Side-chain replacements in a nanobody designed against chorismate mutase

The target was chorismate mutase from an unclassified member of the Cyanobacteriota.

Target sequence: MSPPYIAPLRAVRGAITLDTDSPKAMAEAVGELVGSLMRQNHIDAADIVSAFFTVTADITQANPATAIRLVRPDWQHVPMLCSQEPQIQGGLELCVRVLLQWYERMDHQVPSPTPLQGAVPVYLKGASRLRPDLT

Starting nanobody, numbered sequentially along the chain: QVQLVESGGGLVRTGGSLRLSCAASGSISSDDPIKWYRQAPGLQREWIATIFSNDFTKYASSVEGRFTGSRENEETVYLYLNNLEPEDTAVYYCEVLVRLTRLGYWGQGTQVTVSS

A model of the two together, with the target as the first chain:
């Protein structure tokens, strides 16, 4: 019987803007944002610990946590919260952000653990202006 | 604190079917998905399926359409292996990562051998 292993905790942020304040636009945006975060960070939904969404005050028609459950069946049991972000002068409009935490898996067949790579943040559409250094 | 026990492996001819089971003892949450992996001789362990508590199962492309996962309850899952091929010969393992403790647990494995 193999001993249990400990999975390192990882975290990453991402953001995307909506074209319009609607449930359809929200579902498309969070699907794209979450899908990109998971692909670029090799995240399995089963290993997600939590996701925290924020929306700007001009988003009133859909909750990103509800929307992601509709488009991703593997997210049904992910613990999630959504909050309104602070209104700060010069902030983006129609912006959804996420802080995603997950346990990184290690292949037990790989030699001694290597240093963890930094997580890959994802900033899409209008949100790409928040991190122009990412390309 | 958690133990996983696979069963249901065996010898079967090409085209045959088997049902594997994974039973967890100890505390796991209904929100902790149970995964299936396999390891053929000389190869790396391969993820093949993740079974969620809502009976949704995600599959690796190598087994999609032939394997079906189901969850009987919080502690027991099944993996139905259909249309087996010699390439499916491997030790099959279940695994759970308990999110509350960040501890991952592996079962001991069950051997599946597919003969021509």

All structures and effects on binding described here were computed, and none was measured in an experiment.

1. L97F and G104Y were made together in CDR3 of the starting design, the first baseline. Leu97 had packed against the target's Ala7, Tyr103 and Arg105, and Gly104 had made a backbone-to-backbone hydrogen bond with the target's Tyr5. The variant showed reduced predicted binding and was set aside. It could not be placed reliably on the target, so its contacts were unknown. Two added rings may have crowded a closely fitted loop, but either could have been responsible.

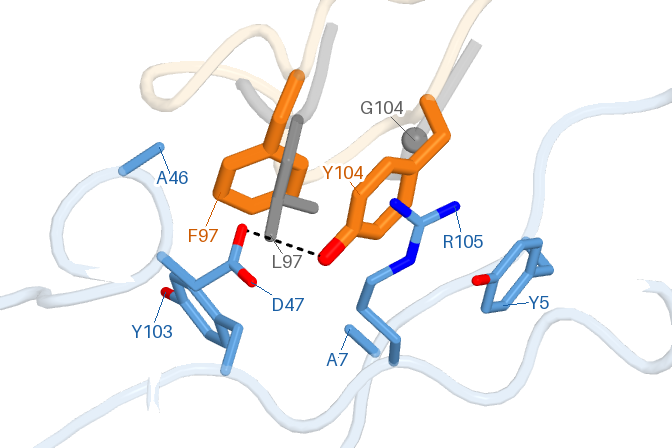
L97F and G104Y near the target's Tyr5, Ala7, Tyr103 and Arg105, with old side chains in gray, new ones in orange and target residues in blue. In every panel, a dashed line is a polar contact in that particular model; the text follows the consensus of the predictions, so the two can differ.

2. S53N in CDR2 was paired with R102L in CDR3. Ser53 had hydrogen-bonded to the target's His77, while Arg102 had lain against the target's Ile6 and Tyr103 and bonded to Ala7 through the two backbones. Their predicted effect was to reduce binding, and the baseline stayed. Again the model found no dependable binding position. Leucine lacks arginine's reach and asparagine places its polar groups differently from serine, so either contact might have suffered.

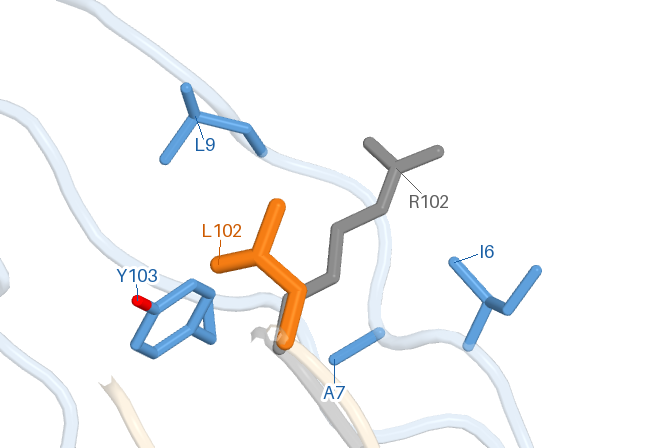
R102L beside the target's Ile6, Ala7, Leu9 and Tyr103.

3. V96I added one carbon to a CDR3 residue that had no consistent contact with the target. The prediction was no gain and no loss, so valine was retained. Isoleucine did not engage the target either, which probably explained why such a conservative replacement went unnoticed.

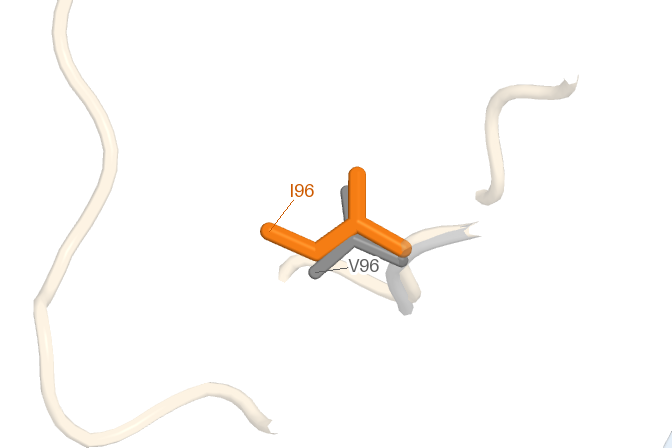
V96I, with no target residue near enough to be shown.

4. K35M removed a positive charge from CDR1. Lys35 had formed salt bridges with the target's Asp44 and Asp47, but had also pressed against the target's Arg105, a like charge. With methionine introduced, predicted binding improved, and this variant became the baseline. Met35 packed against the target's Asp44 and Arg105. The binder's Thr50 gained a hydrogen bond to that same Asp44, although its Phe52 lost packing and its Arg99 lost a hydrogen bond to the target's Tyr103. Most likely the salt bridges had not repaid the cost of stripping water from a lysine and holding it beside an arginine. Methionine offered similar length and flexibility without the charge.

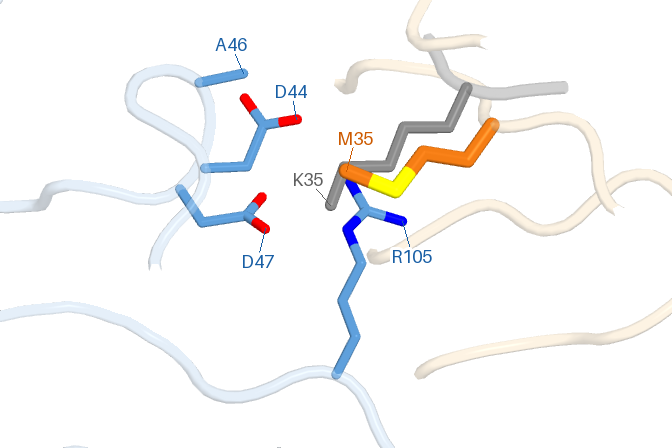
K35M among the target's Asp44, Ala46, Asp47 and Arg105.

5. F52Q in CDR2 was combined with G104V in CDR3. Phe52 by now only grazed the target's Ala46, and Gly104 offered the target's Tyr5 just its backbone hydrogen bond. The variant showed improved binding in the model, and both replacements were carried forward. Gln52 rested against the target's Ala46, and Val104 kept the backbone bond while adding side-chain contact with Tyr5. The binder's Glu95 lost its contacts with that tyrosine. Valine suits an extended backbone and could have supplied a small hydrophobic surface for the ring, but its share of the gain could not be separated from glutamine's.

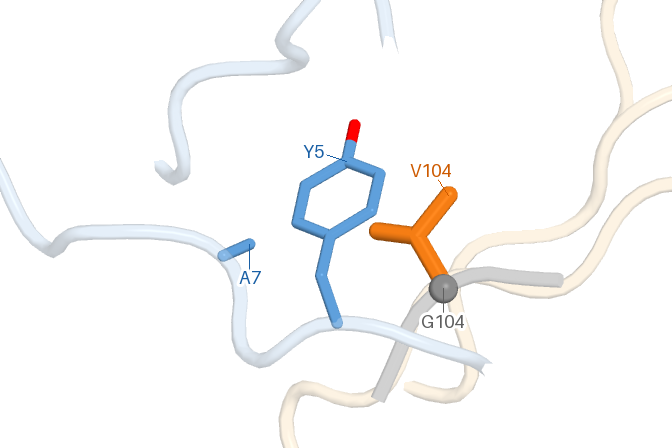
G104V next to the target's Tyr5 and Ala7.

6. P33A in CDR1 came with L100A in CDR3. Pro33 had packed on the target's Ala46 and hydrogen-bonded through its backbone to the target's Arg105, whereas Leu100 had no regular partner on the target. Their computed effect was to improve binding, and both entered the baseline. Ala33 only brushed its two former partners and Ala100 stayed clear of the target, so contacts at these positions did not explain the gain. The binder's Leu97, however, regained packing against the target's Ala7 and Arg105. One or both alanines may have let the loops settle more closely.

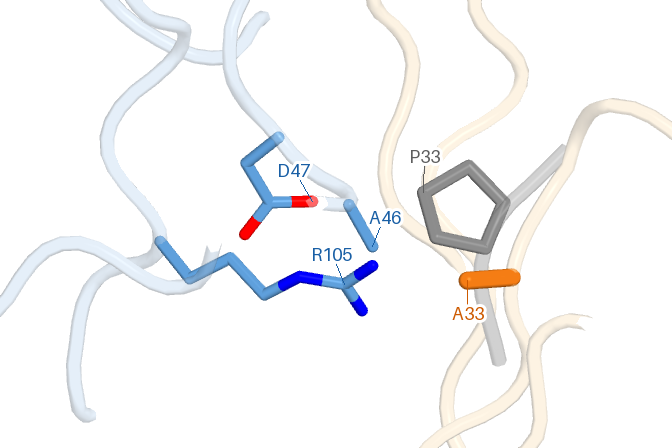
P33A near the target's Ala46, Asp47 and Arg105.

7. M35K and V104G restored two starting residues. Met35 had packed on the target's Asp44 and Arg105, and Val104 had both packed on and bonded to the target's Tyr5. This variant was predicted to bind worse and was dropped. Lys35 recovered its two salt bridges along with the unfavorable approach to the target's Arg105, and Gly104 kept only the backbone bond. In the binder's framework, Arg45 and Trp106 lost hydrogen bonds to the target's Met106 and His108, respectively. The result agreed with variant 4, although it did not establish what the valine was worth alone.

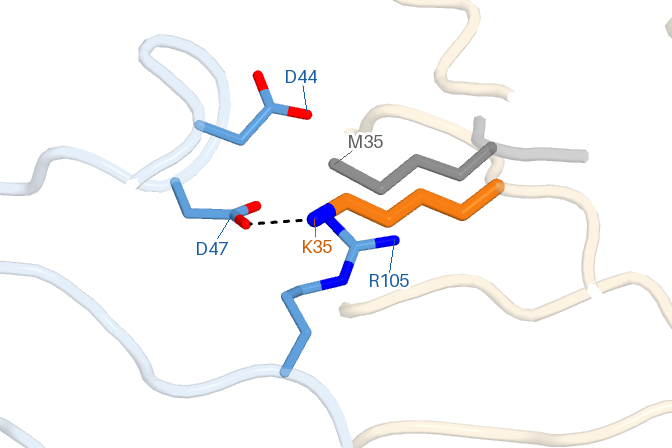
M35K beside the target's Asp44, Asp47 and Arg105.

8. D55G in CDR2 was tried with V96I. Asp55 had no persistent target contact, and Val96 lay just within reach of the target's Arg105. With both introduced, predicted binding stayed about the same, and neither was kept. Gly55 remained off the interface, and Ile96 was as marginal as the valine. The binder's Gln52 gained a hydrogen bond to the backbone of the target's Asp74 and its Asn54 met the target's His77, while its Phe56 left the target's Gln76. These small shifts apparently balanced out or mattered little.

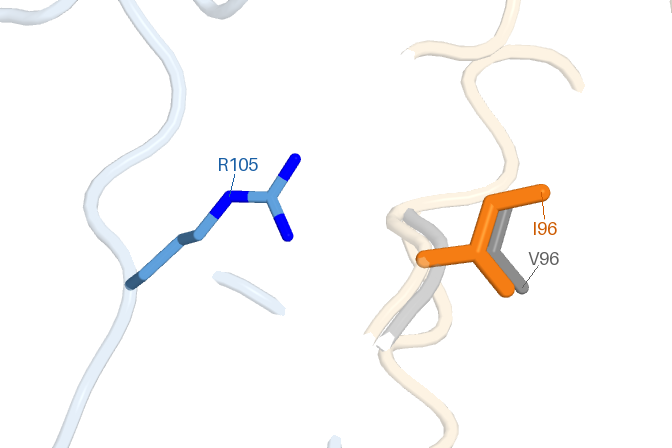
V96I near the target's Arg105.

9. R99W and R102L exchanged two CDR3 arginines for hydrophobic residues. Arg99 had hydrogen-bonded to the backbone of the target's Ala46 and Ile48. Arg102 had packed on the target's Ile6 and Tyr103 and made two kinds of hydrogen bond to the backbone of Ala7. The variant showed greatly reduced predicted binding and was discarded. Trp99 lay against the target's Asp47, Val49 and Tyr103 but made neither of arginine's bonds. Leu102 kept the main-chain pairing with Ala7 and the contact with Tyr103, but lost the other bond and the packing on Ile6. Arginine can donate several hydrogen bonds to backbone carbonyls, and added hydrophobic surface seemingly could not compensate, though the loss could not be divided between the two sites.

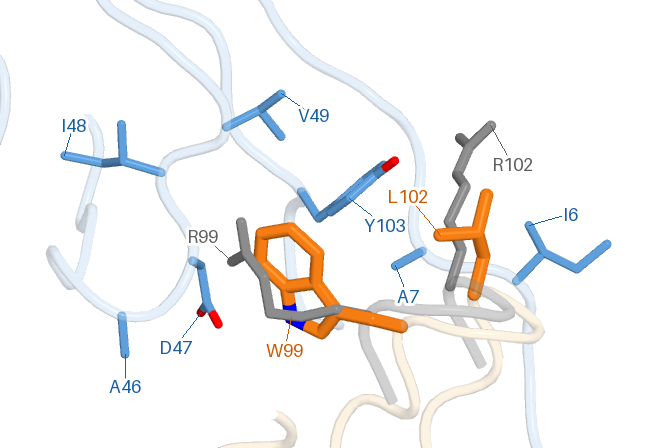
R99W and R102L with the target's Ile6, Ala7, Ala46, Asp47, Ile48, Val49 and Tyr103.

10. M35K was paired with R99P. Met35 had sat against the target's Asp44 and Arg105, and Arg99 had bonded to the target backbone at Ala46 and Ile48. The modeled effect was to reduce binding, so the baseline stood. Lys35 again bridged the two aspartates at the price of a neighboring positive charge, and Pro99 made only glancing contact with the target's Tyr103. Proline has no hydrogen-bond donor and may also have constrained the loop, but the lysine alone might have accounted for the decline.

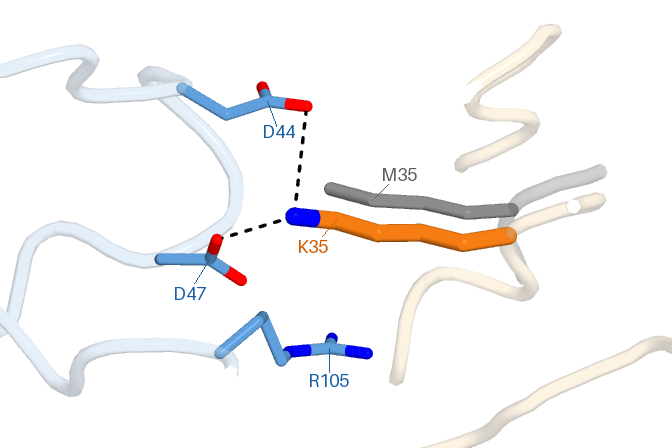
M35K with the target's Asp44, Asp47 and Arg105.

11. L97Y and Y105K both altered CDR3. Leu97 had nestled among the target's Ala7, Tyr103 and Arg105, and the binder's Tyr105 had packed against the target's Pro4. The variant was predicted to bind far worse and was rejected. No trustworthy arrangement of the complex emerged. As in variant 1, a ring at position 97 may have been too bulky, and lysine would also be expected to make a poorer partner for proline than an aromatic face.

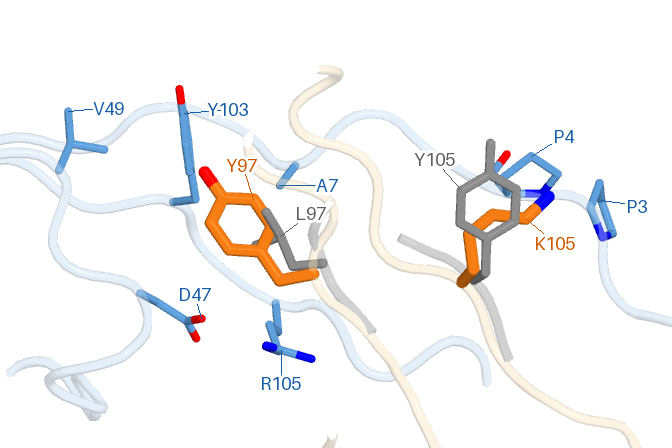
L97Y and Y105K, overlaid on the earlier design's pose, near the target's Pro4, Ala7, Tyr103 and Arg105.

12. D55G was made alone, at the CDR2 position where aspartate had no lasting target contact. With glycine introduced, computed binding stayed about the same, and Asp55 was retained. Gly55 made no contact either. As in variant 8, the binder's Gln52 reached the backbone of the target's Asp74 while its Phe56 lost the target's Gln76. The charge at position 55 appeared to matter little.

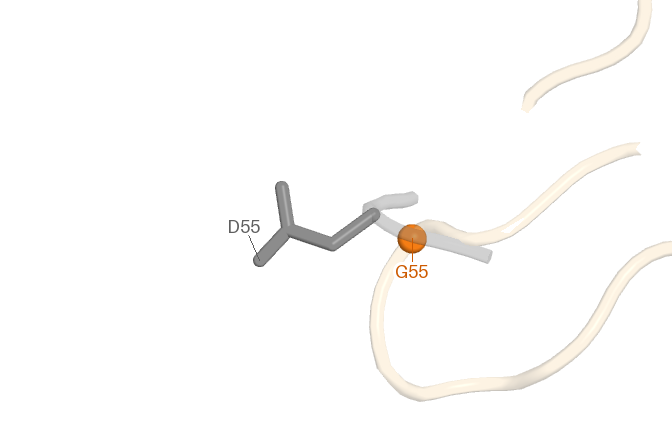
D55G, with no target residue close enough to appear.

13. Q52L replaced the CDR2 glutamine that had rested on the target's Ala46. The variant showed essentially unchanged predicted binding and was not adopted. Leu52 left that alanine and only skimmed the target's His77. The binder's Phe56 traded the target's Pro73 and Gln76 for Ala45 and Ala46, perhaps making up the difference. Glutamine's amide therefore seemed dispensable.

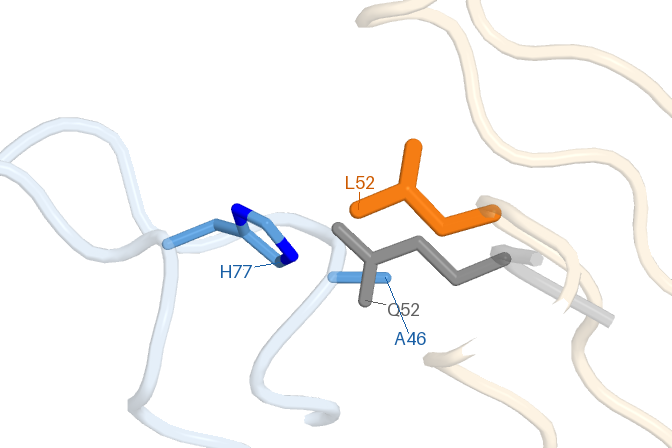
Q52L near the target's Ala46 and His77.

14. M35K was combined with K58L in CDR2. Met35 had packed against the target's Asp44 and Arg105, while Lys58 made only slight contact with that aspartate. The predicted effect was to reduce binding, and the baseline was kept. Leu58 was just as peripheral, and Lys35 returned to its mixture of salt bridges and repulsion. The binder's Gln52 and Phe56 each lost a packing contact. Given variant 4, the lysine at 35 was the likelier cause, although K58L was never tested alone.

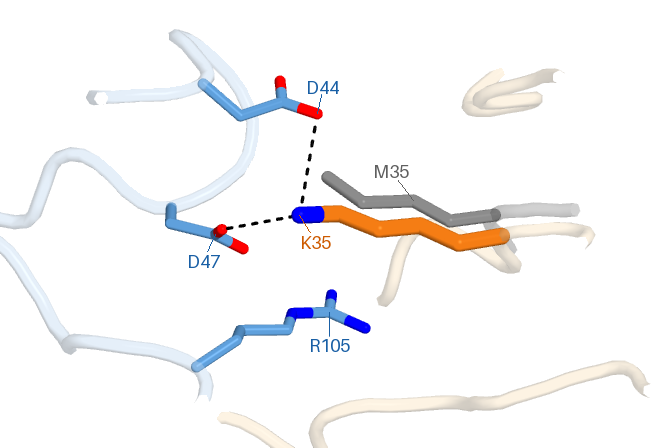
M35K set against the target's Asp44, Asp47 and Arg105.

15. L97Y and V104F placed two aromatic rings in CDR3. Leu97 had contacted the target's Ala7, Tyr103 and Arg105, and Val104 had lain along the target's Tyr5, backbone bonded to backbone. The variant was predicted to bind far worse and was dropped. It yielded no credible bound structure to inspect. The resemblance to variant 1 suggested that this part of the interface could not accommodate rings at both positions.

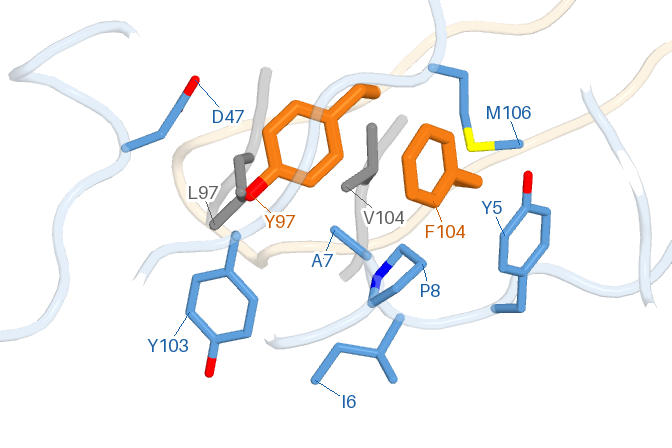
L97Y and V104F near the target's Tyr5, Ile6, Ala7 and Tyr103.

The best design overall was variant 6, carrying P33A, K35M, F52Q, L100A and G104V. It was predicted to bind far better than the starting nanobody, with moderate confidence in the modeled interface.

Final sequence: QVQLVESGGGLVRTGGSLRLSCAASGSISSDDAIMWYRQAPGLQREWIATIQSNDFTKYASSVEGRFTGSRENEETVYLYLNNLEPEDTAVYYCEVLVRATRLVYWGQGTQVTVSS

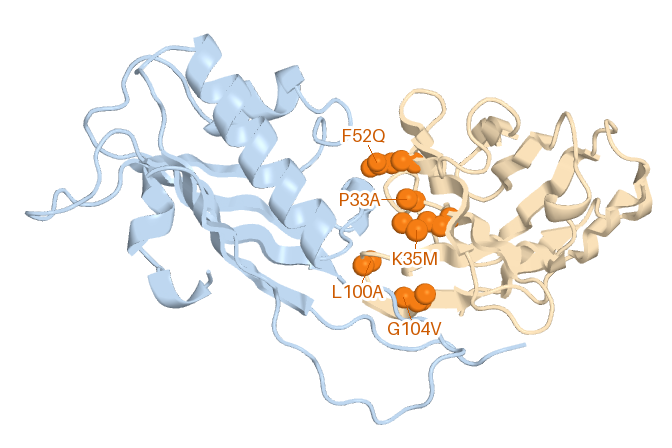
The final complex, with the target in pale blue, the binder in pale orange and the side chains that differ from the start as orange spheres.

Taken together, the predictions favored a binder whose CDR3 paired its backbone with the target's Tyr5 and Ala7. Compact aliphatic side chains suited this region, with Leu97 against the target's Ala7, Tyr103 and Arg105, and Val104 against its Tyr5. Long hydrogen-bond donors were favored at binder positions 99 and 102, where arginines reached the target backbone. Every variant that put a ring at 97 or removed one of those arginines fared worse, although each carried a second replacement.

The clearest preference was at binder position 35, where neutral methionine was predicted to suit the target's Asp44 and Arg105 better than lysine did, despite the lost salt bridges. Nearby, the binder's Glu95 supplied the opposite charge for that arginine. The binder's Phe56 covered the target's Pro73, Asp74 and Gln76, its Tyr105 met Pro4, and its framework Arg45 and Trp106 engaged the target loop from Met106 to His108, though none of these contacts was tested by a single replacement. Alanines at binder positions 33 and 100 helped as a pair, and positions 52, 55 and 96 tolerated the single replacements tried. The predictions argued for avoiding a positive charge at 35, aromatic bulk at 97 and 104, and the exchange of hydrogen bonds to the target backbone for hydrophobic contact alone.